Side-chain changes in a nanobody against a sigma-70 domain protein

The target was an RNA polymerase sigma-70 region 2 domain-containing protein from Sphingomonadaceae.

Target sequence: MPAQSAQSALPPLPHLPQRLEVTARRFAAMPREDAESAIDLQVAVAIREWRVSDATFWQRVKFRSRMIRTATSHRSSTARKE

Starting nanobody, numbered sequentially rather than by an antibody scheme: DVQLVESGGGLVHPGGSLRLSCAASGRVLYVKLLGWFRQAPGKDREFVAAIHVEINSYYYADSVQGRFTISRDNDKNSVYLQMNSLKPEDTAVYYCAANFDSDKKSDPDPTDYWGRGTQVTVSS

Structure prediction before any mutation:
Amino acid sequence: MPAQSAQSALPPLPHLPQRLEVTARRFAAMPREDAESAIDLQVAVAIREWRVSDATFWQRVKFRSRMIRTATSHRSSTARKE
Amino acid sequence: DVQLVESGGGLVHPGGSLRLSCAASGRVLYVKLLGWFRQAPGKDREFVAAIHVEINSYYYADSVQGRFTISRDNDKNSVYLQMNSLKPEDTAVYYCAANFDSDKKSDPDPTDYWGRGTQVTVSS
């Protein structure tokens, strides 16, 4: 199906594809152990099929999701009691 | 120009062991994936084992888990497959596979290399 991009007002981010960032944010919202187990499975499946670009994508999702969590956890820890 | 050359195949009895080697000829810049596949006559090519070099993670097909060990030698650009407790079902041509970065662009295209294969026969 054709993309619904008739009114794109902003350019994509130059460093991260939109697919990577959206996916990483979704995994960062899950409990870390569940998210990383699911991502690790995707990496393993891609490697088993020798789909190198997919394995790289999932590895980047894992790394980016950790970065998003660290930013969120940092804000939470600054609000904890003394 | 990179070429992969497998060695170490042969004929062995069930329960025996073999060690396969794969050497890269030529200059290798950045290695991402190293692995082994196999193909028995009349069957599709089957994944055996791989190392994801960047995250140092190891992957095995269920049929070889616990019996085969993949390893690499950083200094020699070599990958190995130690095969123990061999079964007749392991009989196949074994292929070395590698994915190298051949370009330092920020989004390089991956380049896959395959060896010509080495025969492993497990028979009584």
């Amino acid at each position: 199906m054709p993309a619904q991009s008739a009114q794109s007002a902003l350019p994509p981010l130059p460093h991260l594809p939109q697919r990577l960032e959206v996916t990483a944010r979704r995994f960062a919202a899950m409990p870390r152990e569940d998210a990383e187990s699911a991502i690790d499975l995707q990496v393993a499946v891609a490697i088993r099929e020798w789909r190198v670009s997919d394995a790289t994508f999932w590895q980047r999702v894992k790394f980016r999701s950790r970065m998003i969590r660290t930013a969120t956890s940092h804000r939470s820890s600054t609000a904890r009691k003394e | 120009d990179v070429q992969l050359v497998e060695s170490g195949g042969g004929l062995v009895h069930p329960g025996g062991s073999l060690r396969l080697s794969c050497a890269a000829s030529g200059r290798v810049l950045y290695v991402k994936l190293l692995g082994w596949f196999r193909q028995a006559p009349g069957k599709d090519r089957e994944f055996v084992a791989a190392i994801h070099v960047e995250i140092n993670s190891y992957y095995y097909a269920d049929s070889v888990q616990g019996r085969f060990t993949i390893s690499r030698d950083n200094d020699k650009n070599s990958v190995y497959l130690q095969m123990n407790s061999l079964k007749p079902e392991d009989t196949a041509v074994y292929y070395c596979a590698a994915n190298f970065d051949s370009d330092k662009k920020s989004d390089p295209d991956p380049t896959d290399y395959w060896g010509r294969g080495t025969q492993v026969t497990v028979s009584s």

All structures, and all judgments of whether a change helped, harmed or preserved binding, were computed rather than measured.

The first mutant carried Leu33→Tyr in the binder's CDR1, where leucine lay against the target's Ile47, Trp50 and Val52. The prediction was a large loss in affinity. No reliable complex could be modelled, perhaps because the rigid phenol ring did not fit a hydrophobic space suited to leucine. The starting nanobody remained the working design.

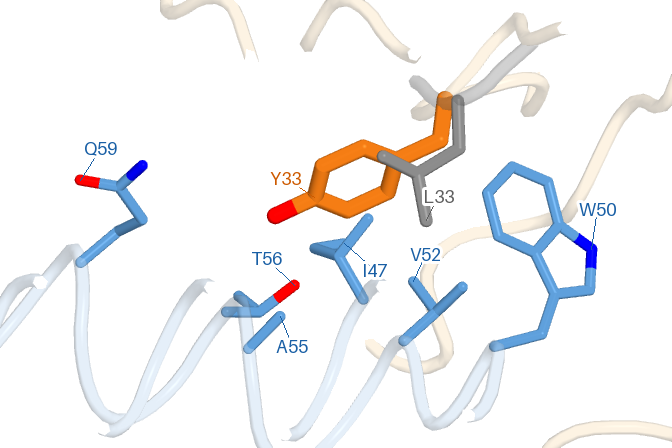
Leu33→Tyr, with the old side chain gray, the new one orange, and target residues including Ile47, Trp50 and Val52 blue. Each close-up shows one of several predicted models, with close polar atoms joined by dashes; the text follows the consensus of the predictions, so the two can differ.

Leu33→Pro/Leu34→Phe/Ala97→Met/Pro110→Val replaced the same leucine along with Ala97, which rested on target Trp50, and Leu34 and Pro110, which grazed target Trp50 and Ser53 respectively. In the working design, the set was computed to be highly unfavorable to binding. Its placement on the target was uncertain. Proline may have distorted CDR1, but no single change could be blamed.

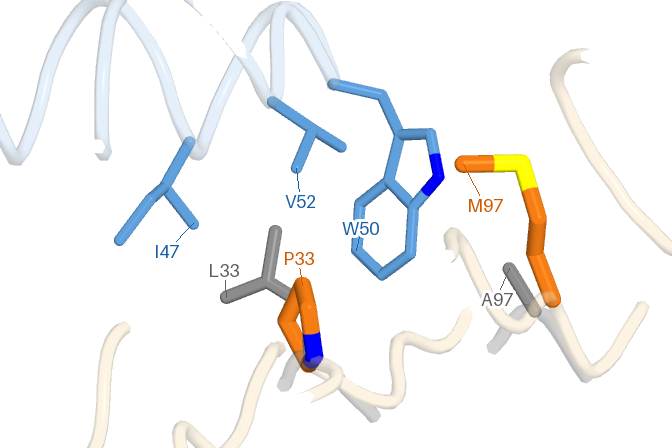
Leu33→Pro and Ala97→Met, overlaid on the earlier pose beside target Ile47, Trp50 and Val52.

His52→Phe altered a CDR2 residue that leaned on target Ile47. With it in place, the target was predicted to be engaged far better, and the mutant became the working design. The phenyl ring reached the target's Val43 and Ala55 as well as Ile47, and binder Ile55 gained contact with target Phe63. These nonpolar helical side chains probably suited a hydrocarbon ring better than a polar imidazole.

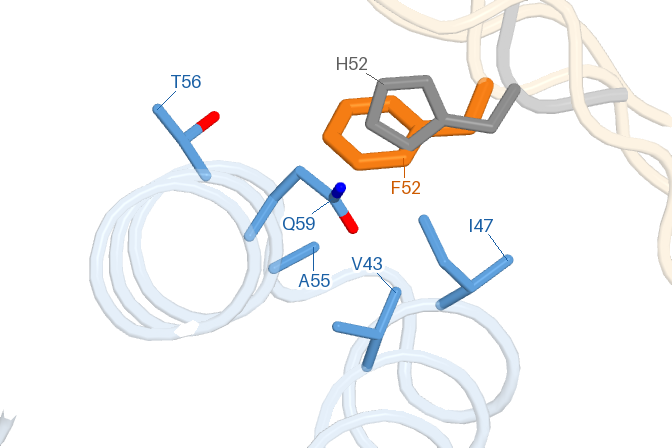
His52→Phe among target Val43, Ile47 and Ala55.

Asp112→Ser shortened a CDR3 residue that was hydrogen-bonded to target Trp50. The change left modelled binding about the same and was not kept. Serine only brushed the tryptophan, and binder Ile55 lost touch with target Phe63, suggesting that neither this contact nor the hydrogen bond was essential.

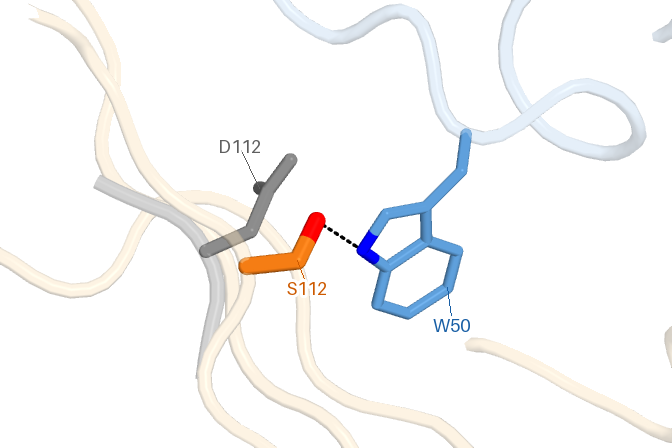
Asp112→Ser beside target Trp50.

Phe52→Ile put a branched aliphatic chain where the binder's ring met target Val43, Ile47 and Ala55. A large drop in affinity was expected, and phenylalanine stayed. No dependable bound structure emerged. Hydrophobicity alone was apparently insufficient without the ring's reach and flat shape.

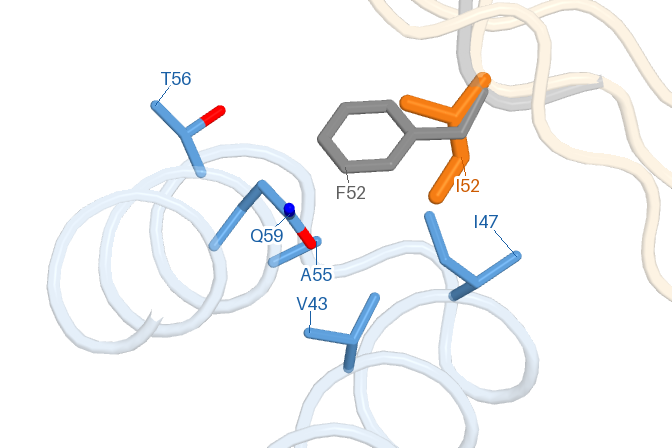
Phe52→Ile, overlaid on the earlier pose near target Val43, Ile47 and Ala55.

Leu33→Tyr/Tyr59→Asn/Ala98→Gly/Asn99→Phe revisited binder position 33. Of the other residues replaced, Tyr59 covered target Val43, Ala44 and Ile47, Ala98 skimmed target Trp50, and Asn99 met target Val52. The combination appeared very damaging to predicted binding and gave no credible complex. Leu33→Tyr had been harmful alone and might have sufficed, so little could be learned about its companions.

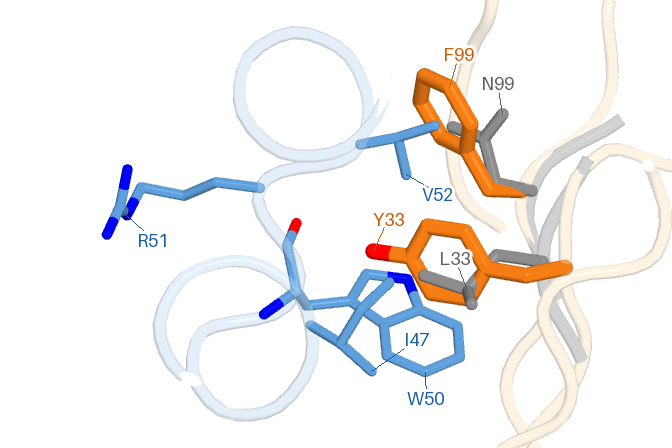
Leu33→Tyr and Asn99→Phe, overlaid on the earlier pose near target Ile47, Trp50 and Val52.

Lys32→Gln/Glu54→Leu/Asn99→Lys/Asp107→Glu spanned all three binder CDRs. Lys32 and Asn99 contacted target Val52, Glu54 grazed target Thr56 and Arg60, and Asp107 had no lasting partner. This mutant was predicted to engage the target better, and all four changes entered the working design.

Gln32 still met target Val52, Leu54 settled against target Gln59, and Lys99 reached both target Trp50 and Val52, while Glu107 made no steady contact. Binder Phe47 and Ala50 also closed onto target Trp50, and binder Phe52 onto target Val52, although Asp112 lost its hydrogen bond. Leucine and the long methylene chain of lysine plausibly extended the nonpolar packing, but their contributions were not separated.

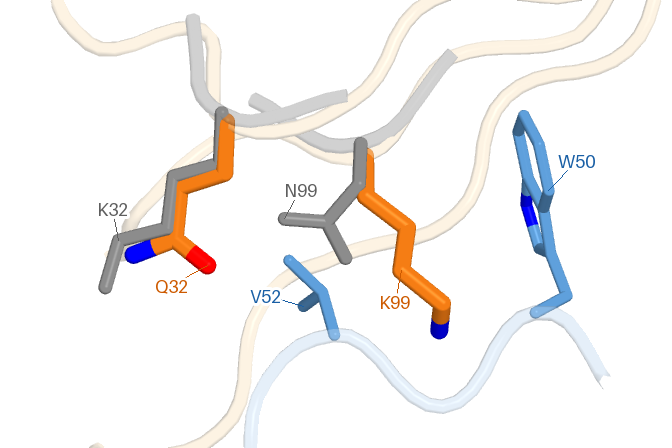
Asn99→Lys and Lys32→Gln beside target Trp50 and Val52.

Pro108→Asp introduced a charge at a CDR3 position with no regular target contact. It preserved computed binding and was not adopted. The aspartate likewise found no partner, which probably explained the tolerance. Binder Lys99 gained a hydrogen bond to the backbone of target Trp50, while binder Phe52 and Pro110 slipped off target Val52.

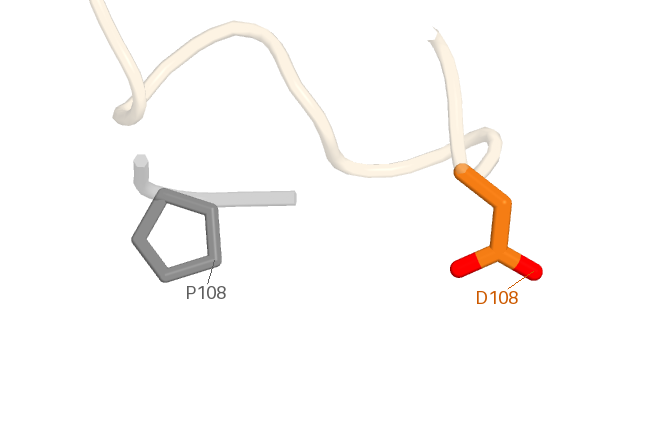
Pro108→Asp, with the earlier binder overlaid on the new pose and no target residue near enough to draw.

In Gly35→Asp/Phe52→Gly/Leu54→Phe/Asp112→Ser, the outgoing Phe52 had spanned target Val43, Ile47, Val52 and Ala55, Leu54 had met target Gln59, and Gly35 and Asp112 had lightly touched target Trp50. The calculation pointed to a steep loss in affinity, with no trustworthy binding geometry. Removal of the ring at position 52 was a likely cause, though a carboxylate beside the target's tryptophan could also have contributed.

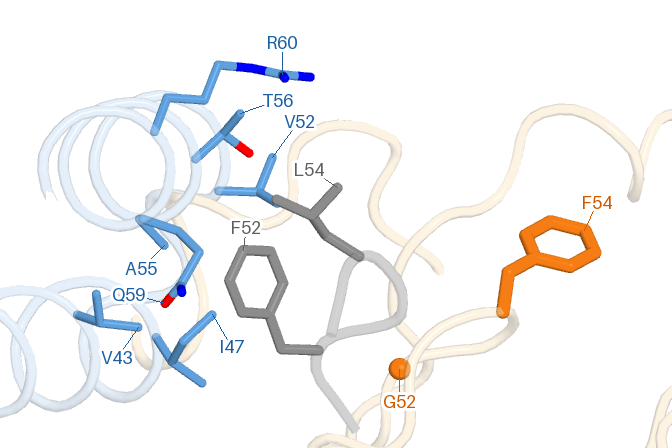
Phe52→Gly and Leu54→Phe, overlaid on the earlier pose near target Val43, Ile47, Ala55 and Gln59.

Leu33→Lys/Leu34→Ile/Leu54→Asp/Tyr59→Phe put charges in place of the binder leucines facing the target's Ile47, Trp50 and Val52 patch and its Gln59. It also altered Leu34, at the edge of target Trp50, and Tyr59, over target Val43, Ala44 and Ile47. The set was judged strongly unfavorable to modelled binding. Lys33 kept target Val52 and hydrogen-bonded to Thr56, but abandoned the rest of the patch. Asp54 had no steady partner, Phe59 traded target Ala44 for Gln59, and binder Phe47 left target Arg48 and Trp50. The new polar bond seemingly could not repay the lost packing.

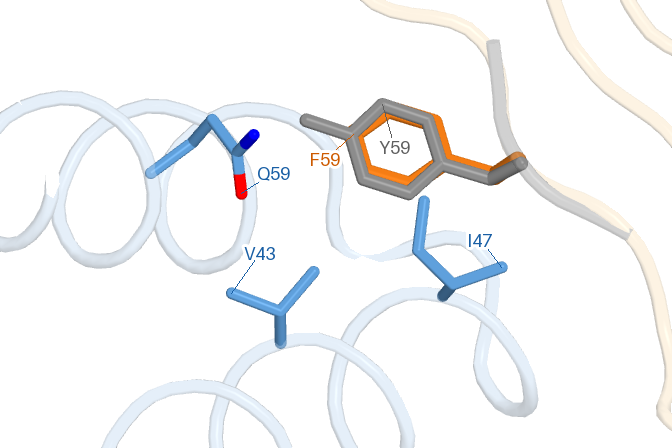
Tyr59→Phe near target Val43, Ile47 and Gln59, with the earlier binder overlaid on the new pose.

Leu33→Thr/Leu34→His/Phe52→Tyr/Asp112→Ser added hydroxyls at binder positions 33 and 52, which shared target Ile47 and Val52, and changed two residues on the fringe of target Trp50. The target was predicted to be engaged less well than by the working design. Thr33 held target Trp50 and Val52 but lost Ile47. Tyr52 kept most of the ring's contacts and hydrogen-bonded to target Thr56, and Ser112 bonded to target Trp50, from which binder Phe47 and Ala50 withdrew. Again, added hydrogen bonds appeared not to offset poorer nonpolar contact.

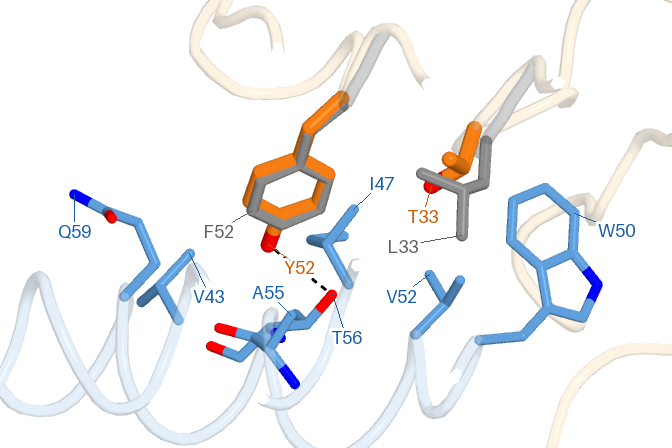
Phe52→Tyr and Leu33→Thr with target Ile47, Trp50, Val52 and Thr56.

Ile55→Val trimmed a carbon from the CDR2 residue lying against target Gln59 and Phe63. Built into the working design, it maintained predicted binding but was not carried forward. Valine reached both partners, so the extra carbon seemed dispensable.

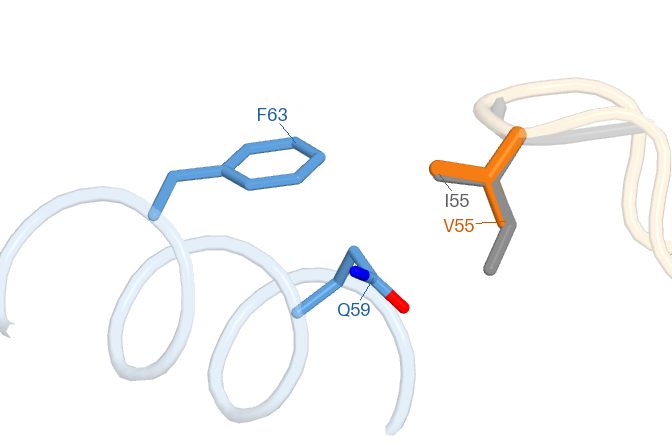
Ile55→Val beside target Gln59 and Phe63.

Leu33→Met/Gly35→Tyr/Ala97→Arg/Pro110→Leu changed three binder residues around target Trp50, together with the proline resting on target Val52. The expected result was a large loss in affinity, and the binder could not be placed with confidence. Tyrosine and arginine may have filled the room that glycine and alanine had left for the target's indole ring.

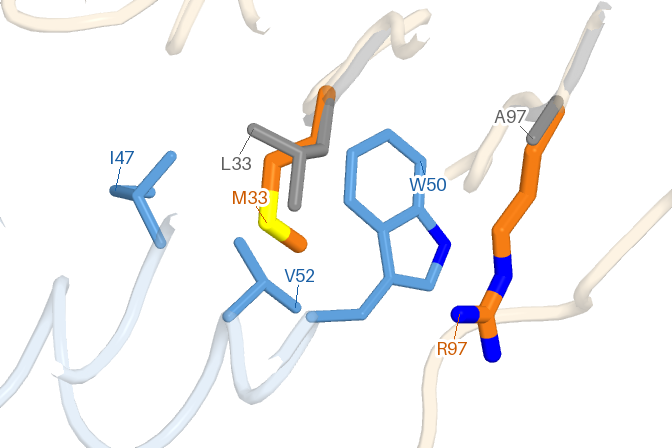
Leu33→Met and Ala97→Arg, overlaid on the earlier pose near target Ile47, Trp50 and Val52.

Phe52→Val substituted a small branched side chain for the binder ring touching target Val43, Ile47, Val52 and Ala55. This was computed to be severely detrimental to binding. Valine reached only target Ile47, and binder Leu54 and Ile55 both parted from target Gln59. The ring therefore probably both filled its own site and helped position the neighboring loop.

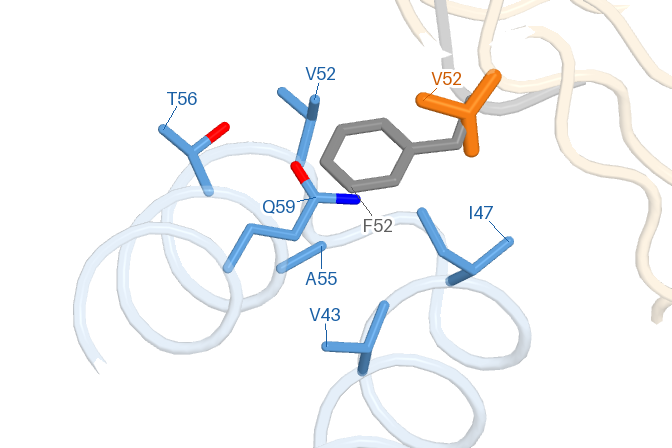
Phe52→Val among target Val43, Ile47, Val52 and Ala55.

Tyr59→Asp/Ala97→Val/Lys99→Phe/Pro110→Leu replaced the binder's cover for target Val43, Ala44 and Ile47, and three CDR3 residues bordering target Trp50 and Val52. Predicted engagement of the target was far worse, and no convincing complex remained to explain why. Exchanging an aromatic ring for a charge against a nonpolar helix was one possibility, and crowding in CDR3 another.

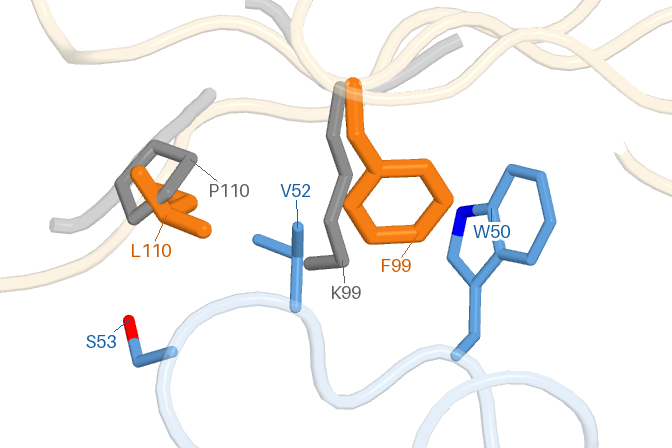
Lys99→Phe and Pro110→Leu, overlaid on the earlier pose near target Trp50, Val52 and Ser53.

Leu34→Ala/Gly35→Asp/Ile55→Tyr/Pro110→Lys involved two CDR1 residues that skimmed target Trp50, the isoleucine against target Gln59 and Phe63, and the proline on target Val52. Together the changes greatly loosened modelled binding and left the binder's orientation unresolved. New charges beside the target's hydrophobic residues might have been responsible, as might the bulkier tyrosine.

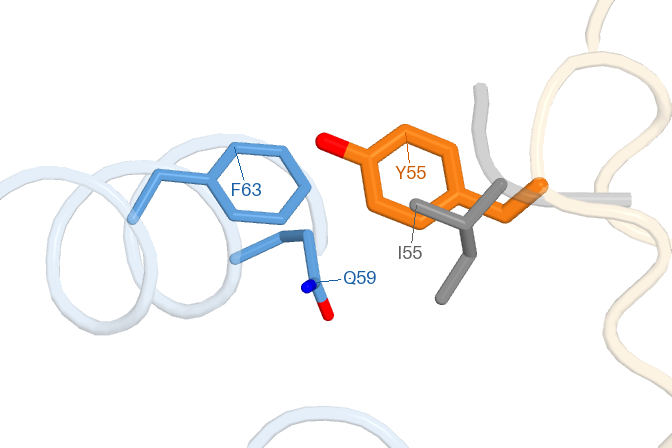
Ile55→Tyr, overlaid on the earlier pose beside target Gln59 and Phe63.

Leu29→Phe/Tyr58→Asn/Ser106→Asp/Asp112→Ser altered three binder residues without steady target contacts, plus Asp112 at the margin of target Trp50. No real difference in affinity was predicted, and the working design stood. The new residues remained just as peripheral, which likely accounted for the result. Elsewhere, binder Asp101 gained hydrogen bonds to target Ser53 and Thr56, while packing around target Val52 thinned.

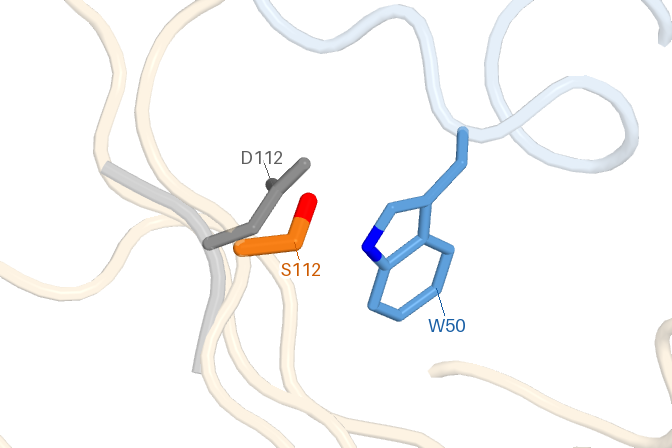
Asp112→Ser near target Trp50, with the earlier binder overlaid on the new pose.

Leu33→Phe/Phe52→Pro/Ile55→Glu/Asp112→Ser combined the same serine with replacements for the binder pair on target Ile47 and Val52 and for the isoleucine on target Gln59 and Phe63. The set was predicted to be very unfavorable to binding, and its contacts could not be assigned reliably. Since Asp112→Ser had been tolerated alone, disruption of the three hydrophobic positions was the likelier cause.

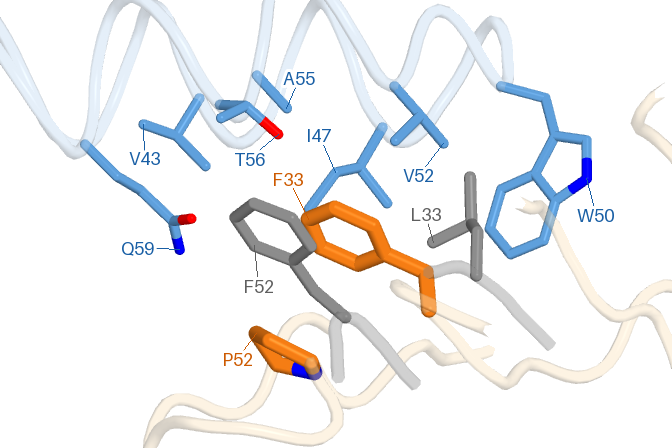
Leu33→Phe and Phe52→Pro, overlaid on the earlier pose near target Val43, Ile47, Trp50 and Val52.

The best design thus carried Lys32→Gln/His52→Phe/Glu54→Leu/Asn99→Lys/Asp107→Glu. It was predicted to bind far better than the starting nanobody, through a confidently modelled interface.

Its sequence was: DVQLVESGGGLVHPGGSLRLSCAASGRVLYVQLLGWFRQAPGKDREFVAAIFVLINSYYYADSVQGRFTISRDNDKNSVYLQMNSLKPEDTAVYYCAAKFDSDKKSEPDPTDYWGRGTQVTVSS

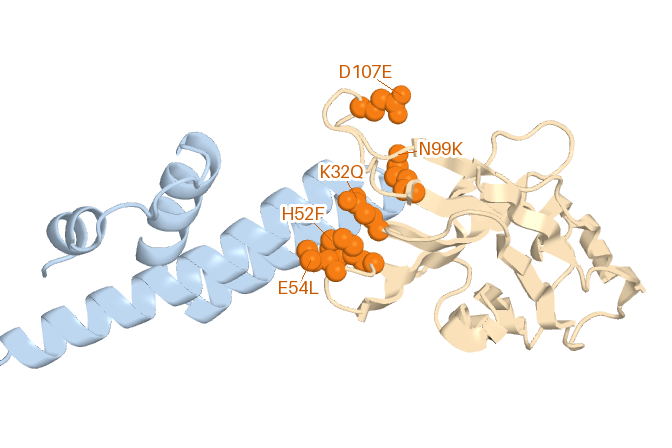
The whole final complex, with the target pale blue, the binder pale orange, and side chains that differ from the start as orange spheres.

Overall, the predictions favored close nonpolar packing on the target's Val43, Ile47, Trp50, Val52 and Ala55. The clearest preference was for phenylalanine at binder position 52, where histidine, isoleucine and valine each fared far worse. Leucine was favored at 33, since every mutant lacking it fell behind, although only tyrosine was tested alone. Target Trp50 was also surrounded by binder Phe37, Phe47, Ala50, Ala97 and Lys99, and the combined changes hinted that binder positions 35 and 97 should stay small.

Around this core, the favored design placed aromatic Tyr59 on the target helix bearing Val43, set Gln32 and Pro110 against target Val52, and presented Leu54 to target Gln59. Either isoleucine or valine served at binder position 55, facing target Gln59 and Phe63. Target Arg48 formed a salt bridge with binder Asp62 and a hydrogen bond with the backbone of binder Tyr60, though neither position was varied. Changes confined to the periphery made little predicted difference. The predictions argued against losing the ring at binder position 52 and, less certainly, against adding bulk or new charges at 33, 35 and 97, or giving up hydrophobic contact for extra hydrogen bonds.